# Nanobody variants against PriB/PriC domain protein

The target is a primosomal replication protein PriB/PriC domain protein from Gammaproteobacteria.

Target sequence: MSELLIAQEMVSFYIDAEKAVLSGKVIQKDGRSWTRENLSEIRKGRIEWEHKVRLLSRPRGSRGPSLAEF

Starting nanobody, numbered sequentially: QVQLVESGGGLVQAGGSLRLSCAASGSISSVNTMGWYRQAPGKQRELVATINIDGNAMYADSVKGRFTISRDNAKNTVYLQMNSLKPEDTAVYYCRHRGFSGGYAYTYWGQGTQVTVSS

Predicted structure:
Amino acid sequence: MSELLIAQEMVSFYIDAEKAVLSGKVIQKDGRSWTRENLSEIRKGRIEWEHKVRLLSRPRGSRGPSLAEF
Amino acid sequence: QVQLVESGGGLVQAGGSLRLSCAASGSISSVNTMGWYRQAPGKQRELVATINIDGNAMYADSVKGRFTISRDNAKNTVYLQMNSLKPEDTAVYYCRHRGFSGGYAYTYWGQGTQVTVSS
Repeated sequence: MSELLIAQEMVSFYIDAEKAVLSGKVIQKDGRSWTRENLSEIRKGRIEWEHKVRLLSRPRGSRGPSLAEF
Repeated sequence: QVQLVESGGGLVQAGGSLRLSCAASGSISSVNTMGWYRQAPGKQRELVATINIDGNAMYADSVKGRFTISRDNAKNTVYLQMNSLKPEDTAVYYCRHRGFSGGYAYTYWGQGTQVTVSS
């Protein structure tokens, strides 16, 4: 569960940055502003961590109760 | 470069409360996430709580309902209010700051503050 929570936090972290850039907000550091030119790297980070969330969300023994019990 | 100064740790009896603080200074990006991890002896460091610049928090299941994370953006400071403390909460608590330099993430850790919960 700890790994999944960390991966979910990383997805949220990259989404925050992506939203800021796309809404016209500026990510500032050291008096510098970063906008559209950094969007591709931010998106790569989000996609990488979304993949990790998907992997960590797979249940162990996922072949189990796929059969309906009525 | 980001400097993190943690405070508020100490010894407390079970059922008690503590409030941790972590002030970030230096080269801080305007979009950032701050949070707390903890590590007990012989165990892996685990995520306790995080909070983004908008105040949206995430918590480990083991602390939900007992711990509250908050932040003061004007001071670049994050707080962890720890209520109903248990001996299993005993650990070194590390502040973590994560932000962006350009399109690349950066991460800084504090040196840690000891929390000891006696029975």

All structures and binding outcomes here are computed predictions, and none comes from an experiment.

## CDR contacts along the target's first helix

The first variant is S27T+I28K+M58E+Y59F. Binder Ser27 hydrogen-bonds to target Lys29 and Asp30, and Met58 rests against target Leu5, Gln8 and Glu9. Binder Ile28 and Tyr59 only graze the target. The predicted effect is much weaker binding than with the starting design, which remains the incumbent. No reliable pose emerges, though placing a glutamate beside target Glu9 is a plausible liability.

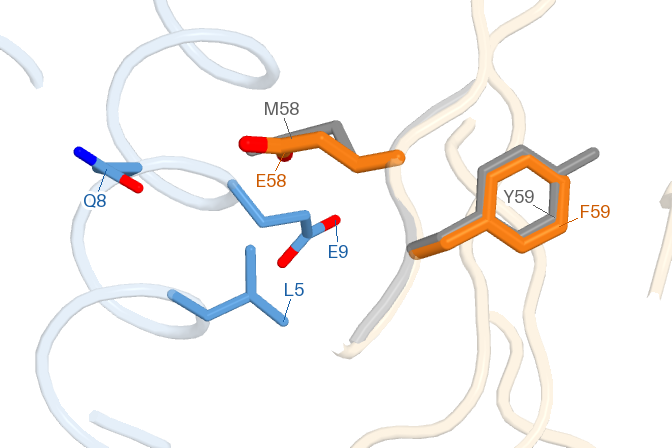
M58E+Y59F overlaid on the earlier pose near target Leu5, Gln8 and Glu9, with old side chains gray, new ones orange and target residues blue. Throughout, dashed lines are the polar contacts of just the one model drawn; the text counts only contacts that most of the models share.

S27R+R98L+G103A+A105P revisits binder Ser27 and changes CDR3. Binder Arg98 forms a salt bridge with target Glu9 and lies against Met10 and Phe13. The binder's Gly103 backbone bonds to target Asn38, and its Ala105 touches target Phe13. The predicted outcome is an improvement, and this becomes the incumbent. Leu98 and Pro105 both cover target Met10 and Phe13, with the proline also reaching Tyr14. Arg27 pairs with target Asp30, Ala103 meets target Glu41, and binder Ser30 gains hydrogen bonds to target Ile27. Better nonpolar coverage may outweigh the lost salt bridge, but no mutation is isolated.

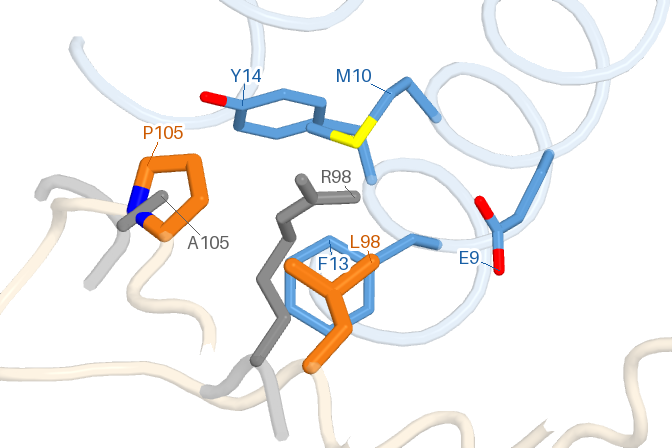
R98L+A105P beside target Glu9, Met10, Phe13 and Tyr14.

## CDR3 and the target's Phe13 patch

In S30T+L98V+S101A+G102A, binder Ser30 starts out bonded to the backbone of target Val26 and Ile27, and Leu98 covers target Met10 and Phe13. Binder Gly102 bonds through its backbone to target Gln28, which Ser101 just brushes. The predicted affinity trails the incumbent's by far. The complex cannot be placed with confidence; extra methyl groups at binder positions 30 and 102 might crowd the backbone hydrogen bonds.

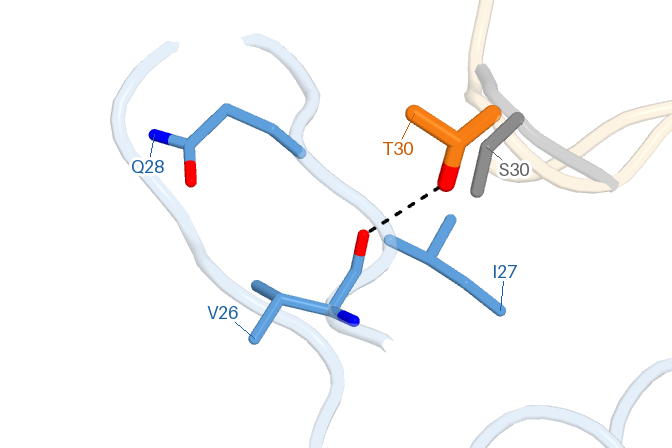
S30T beside target Val26, Ile27 and Gln28.

L98G+F100I replaces binder Leu98 and Phe100, whose ring nestles among target Phe13, Tyr14, Ala17, Ile27 and Trp34. Adding this pair is expected to make binding much weaker. No credible pose results, probably because both mutations strip nonpolar surface from the same patch.

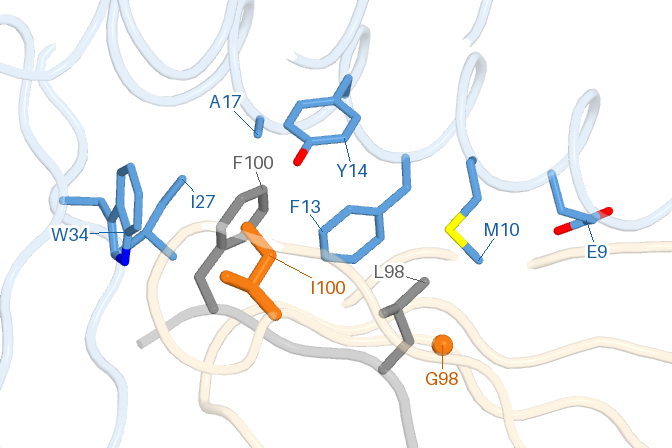
F100I+L98G among target Met10, Phe13, Tyr14, Ala17, Ile27 and Trp34.

R27N+I28L+G99S+S101T alters binder Arg27, the partner of target Asp30, along with Ile28, Gly99 and Ser101, which skim target Lys29, Phe13 and Gln28 respectively. Predicted binding is down against the incumbent. Asn27 hydrogen-bonds to target Lys29 and Asp30, and binder Ser29 and Tyr108 also pick up target Lys29. However, binder Ser30 lets go of target Ile27, suggesting an unfavorable shift in how CDR1 meets that loop.

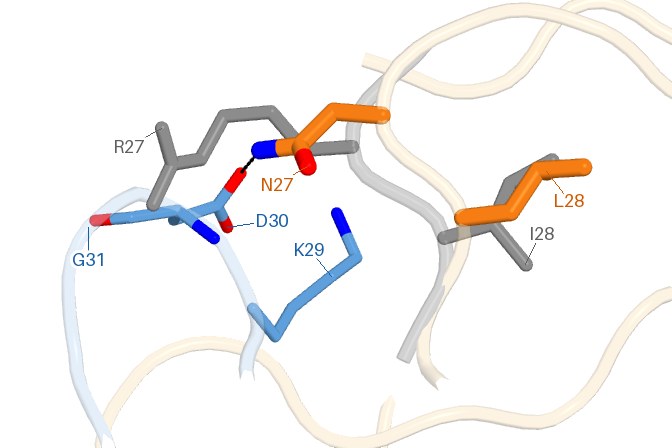
R27N+I28L near target Lys29, Asp30 and Gly31.

L98H+G99Y+F100L+S101V rewrites a stretch of CDR3 in which Leu98 and Phe100 cover target Phe13, while Gly99 and Ser101 make only glancing contact. The modelled effect is that binding gets far weaker. There is no dependable pose to inspect, but a polar histidine and the loss of the Phe100 ring may both suit this nonpolar surface poorly.

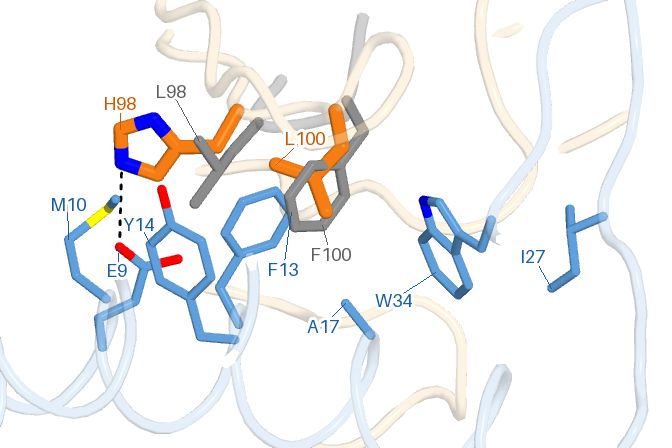
F100L+L98H around target Met10, Phe13, Tyr14, Ala17 and Trp34.

## The target's acidic Glu9 and Asp16

I28W+N52S changes binder Ile28, at the fringe of target Lys29, and Asn52, which hydrogen-bonds to target Asp16. The computed outcome for engagement is a loss. Trp28 stays peripheral, the shorter Ser52 hardly reaches target Asp16, and binder Ser30 again releases target Ile27. Either lost attachment could contribute.

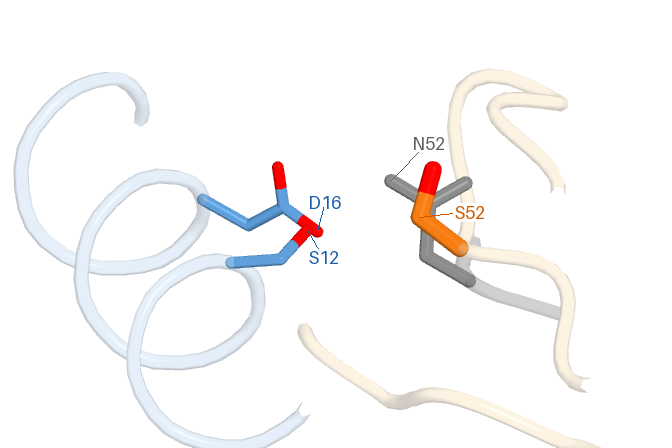
N52S near target Ser12 and Asp16.

I28K+R96K combines another mutation at binder Ile28 with one at Arg96, which forms a salt bridge with target Glu9. The modelled affinity falls short of the incumbent's. Lys96 keeps the bridge, Lys28 finds no lasting partner, and binder Ser30 once more loses target Ile27. That loss recurs with leucine, tryptophan and lysine at binder position 28, so Ile28 may help shape CDR1.

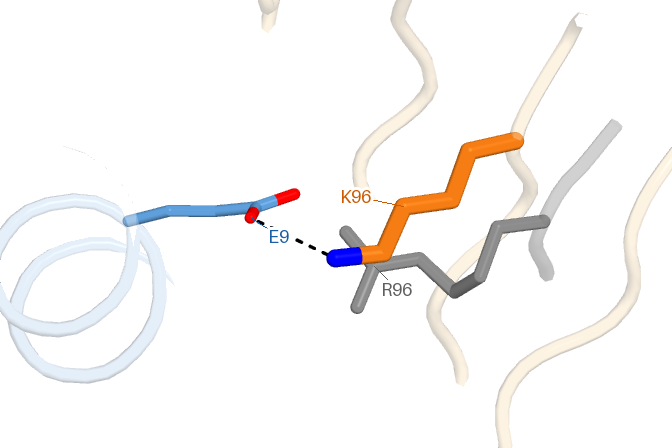
R96K beside target Glu9.

S29G+N52R+M58S+F100M replaces binder Ser29, which leans on target Ile27, and Asn52, bonded to target Asp16. It also swaps binder Met58, over target Leu5, Gln8 and Glu9, and the Phe100 ring. These mutations are expected to weaken binding. Arg52 gains a salt bridge with target Asp16 but approaches the like-charged Lys19. Gly29 and Ser58 drop out of contact, and Met100 reaches target Ile42 while giving up Tyr14, Ile27 and Trp34. The lost packing probably outweighs the new bridge.

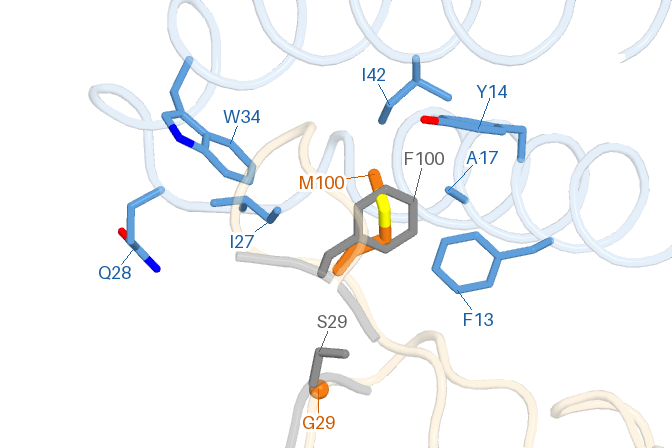
F100M+S29G near target Phe13, Tyr14, Ala17, Ile27, Trp34 and Ile42.

## CDR1 and CDR3 around target Phe13 and Ile27

In S29N+N32Y+L98Y+S101R, the outgoing binder residues are Ser29 against target Ile27, Leu98 against target Met10 and Phe13, and the marginal Asn32 and Ser101. Predicted binding is sharply down. The pose is too uncertain to show why, though two tyrosines near target Phe13 may be too bulky.

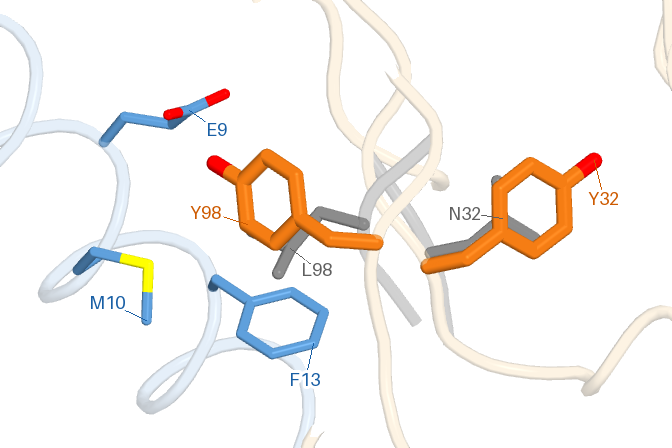
L98Y+N32Y overlaid on the earlier pose, with target Glu9, Met10 and Phe13.

S30N+G99S+F100R+P105I alters binder Ser30, which holds the target's loop backbone, and Gly99, Phe100 and Pro105, all around target Phe13. The computed effect is much weaker binding. No convincing complex forms, and burying arginine in the nonpolar site of binder Phe100 is one possible cause.

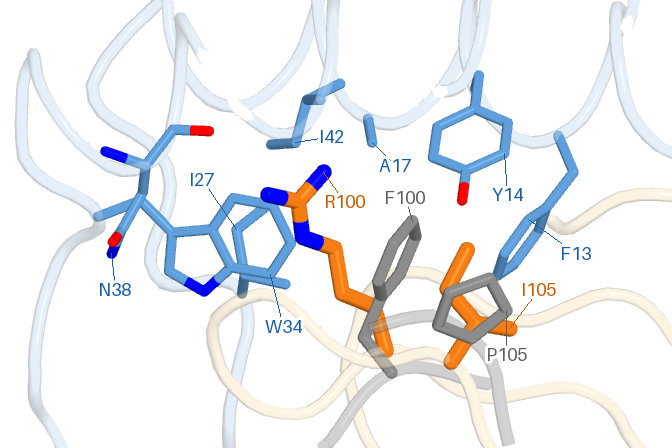
F100R+P105I overlaid on the earlier pose, with target Phe13, Tyr14, Ala17, Trp34 and Ile42.

S30V+T33R+T50Y+F100Y changes binder Ser30 and Phe100 again, together with Thr33 and Thr50, which both sit against target Glu9. The predicted outcome is a large loss, with no trustworthy pose. Valine lacks serine's hydroxyl, and two large side chains may crowd target Glu9, so the tyrosine at binder position 100 cannot be judged separately.

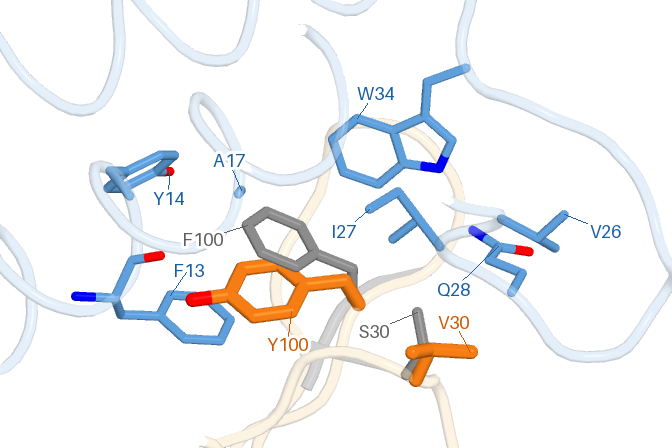
F100Y+S30V overlaid on the earlier pose, with target Phe13, Tyr14, Val26, Ile27 and Trp34.

## Target Glu9 and the CDR3 tip

T33A+Y104R replaces binder Thr33, against target Glu9, and Tyr104, which now has no persistent contact. The predicted affinity exceeds the incumbent's, and both mutations carry forward. Ala33 touches target Glu9 and Phe13 only lightly, while binder Thr50 gains a hydrogen bond to that glutamate. Alanine may make room for this bond. Arg104 stays clear of the target, so contacts do not explain any share it has.

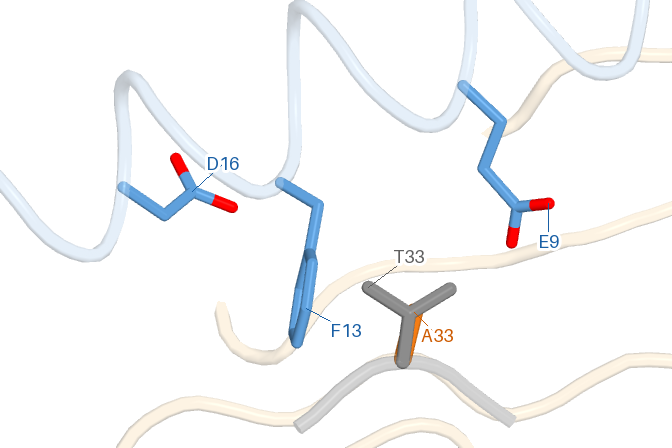
T33A near target Glu9, Phe13 and Asp16.

R27S+A33N+I53V+S101R changes binder Ala33 and also Arg27, Ile53 and Ser101, none of which holds a stable contact in the new incumbent. Adding these is predicted to make binding tighter, and the variant takes over as incumbent. Asn33 hydrogen-bonds to target Glu9, Arg101 grazes target Gln28, and Ser27 and Val53 remain unengaged. The amide's bond to the carboxylate is the most visible explanation, although it is not tested alone.

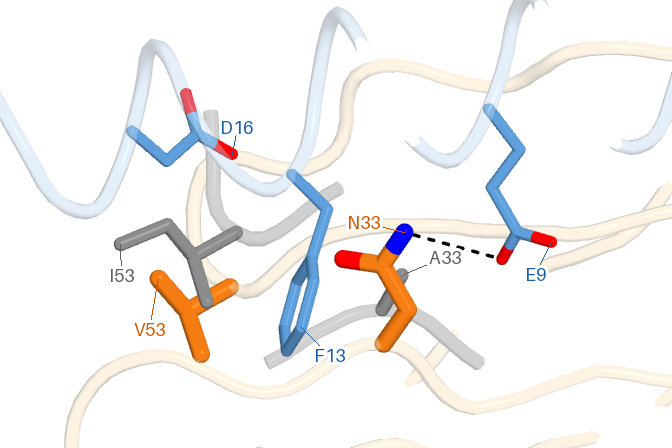
A33N+I53V near target Glu9, Phe13 and Asp16.

N52S+F100W+R101Y+A103I replaces binder Asn52, bonded to target Asp16, and Phe100, now among target Phe13, Tyr14, Ala17 and Trp34. It also swaps binder Arg101, by target Gln28, and Ala103, on target Glu41. Predicted binding is about flat, so the incumbent stays. Trp100 keeps the same neighbors, Tyr101 remains marginal, Ile103 adds target Asn38, and Ser52 loses the hydrogen bond. The site seems to accept a larger ring, though gains and losses may cancel.

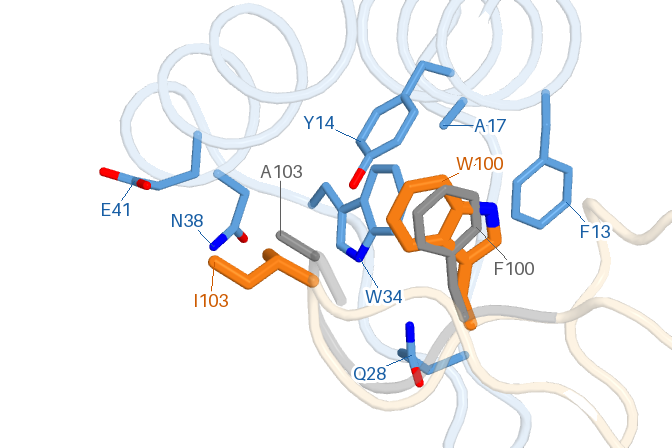
F100W+A103I among target Phe13, Tyr14, Ala17, Trp34, Asn38 and Glu41.

I28N+T50I+R96P+G99F removes the bonds from binder Thr50 and Arg96 to target Glu9 and changes the lightly engaged Ile28 and Gly99. The predicted effect is far weaker binding. The pose is unresolved, but neither isoleucine nor proline can satisfy a carboxylate, and proline may also distort the base of CDR3.

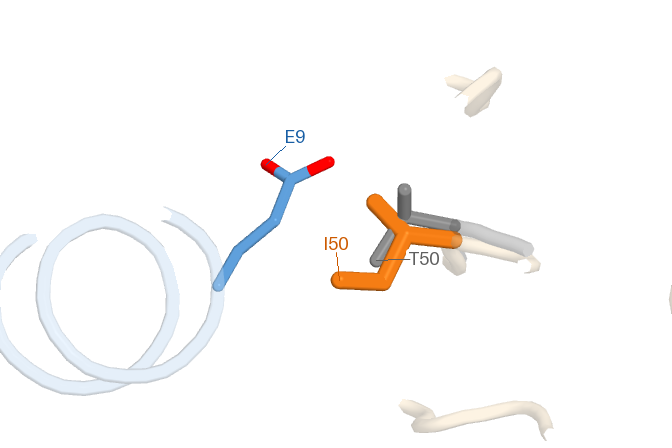
T50I overlaid on the earlier pose beside target Glu9.

S30E+M58Y+R101A+P105N alters binder Ser30 on the target's loop, Met58 over target Leu5, Gln8 and Glu9, Arg101 near target Gln28, and Pro105 on target Met10, Phe13 and Tyr14. The predicted outcome is a large loss. Glu30 merely skims the loop, Ala101 brushes target Trp34, and Asn105 loses target Tyr14. Tyr58 keeps target Leu5 but trades Gln8 and Glu9 for a bond to Ser12. New CDR1 contacts with target Lys29 and Asp30 apparently cannot make up for the lost backbone bonds and packing.

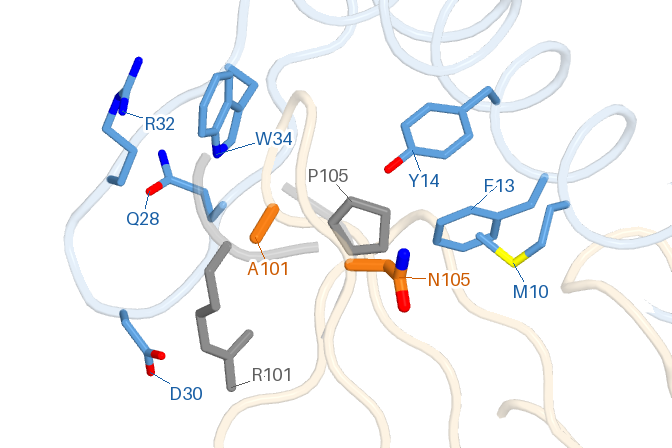
P105N+R101A near target Met10, Phe13, Tyr14, Gln28 and Trp34.

## The whole interface

The best design carries T33N+I53V+R98L+S101R+G103A+Y104R+A105P. It is predicted to bind far better than the starting nanobody, with a moderately confident interface.

Final sequence: QVQLVESGGGLVQAGGSLRLSCAASGSISSVNNMGWYRQAPGKQRELVATINVDGNAMYADSVKGRFTISRDNAKNTVYLQMNSLKPEDTAVYYCRHLGFRGARPYTYWGQGTQVTVSS

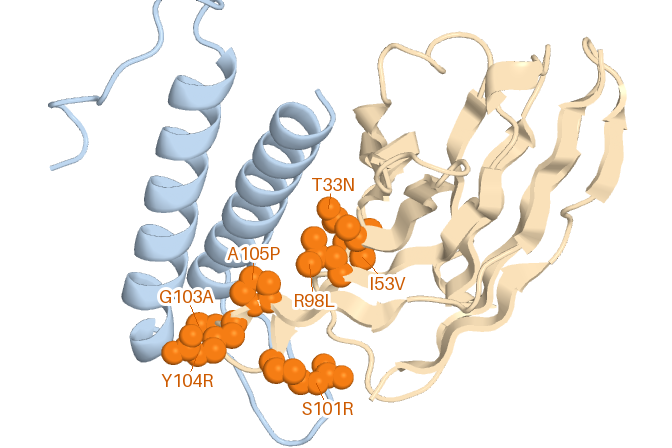
The final complex, with the target pale blue, the binder pale orange and side chains that differ from the start as orange spheres.

The predictions favor nonpolar cover for target Met10, Phe13, Tyr14, Ala17 and Trp34. On the binder, that means Leu98, Pro105 and an aromatic ring at position 100, either phenylalanine or possibly tryptophan. Binder Val31 adds to this cover, while Leu47 and Met58 lie over target Leu5.

Target Glu9 is best served by binder Arg96 and compact hydrogen-bond donors, Asn33 and Thr50. Binder Asn52 bonds to target Asp16, though serine there is tolerated in one combination. The target's loop favors small partners, with binder Ser30 bonding to target Val26 and Ile27, and binder Gly102 to target Gln28 and Trp34.

The predictions argue against crowding target Glu9, removing its polar partners, or putting a nonaromatic residue at binder position 100. Every variant that replaces binder Ile28, Ser30, Met58, Leu98 or Gly99 fares worse, but always alongside other mutations, so these preferences remain inferences.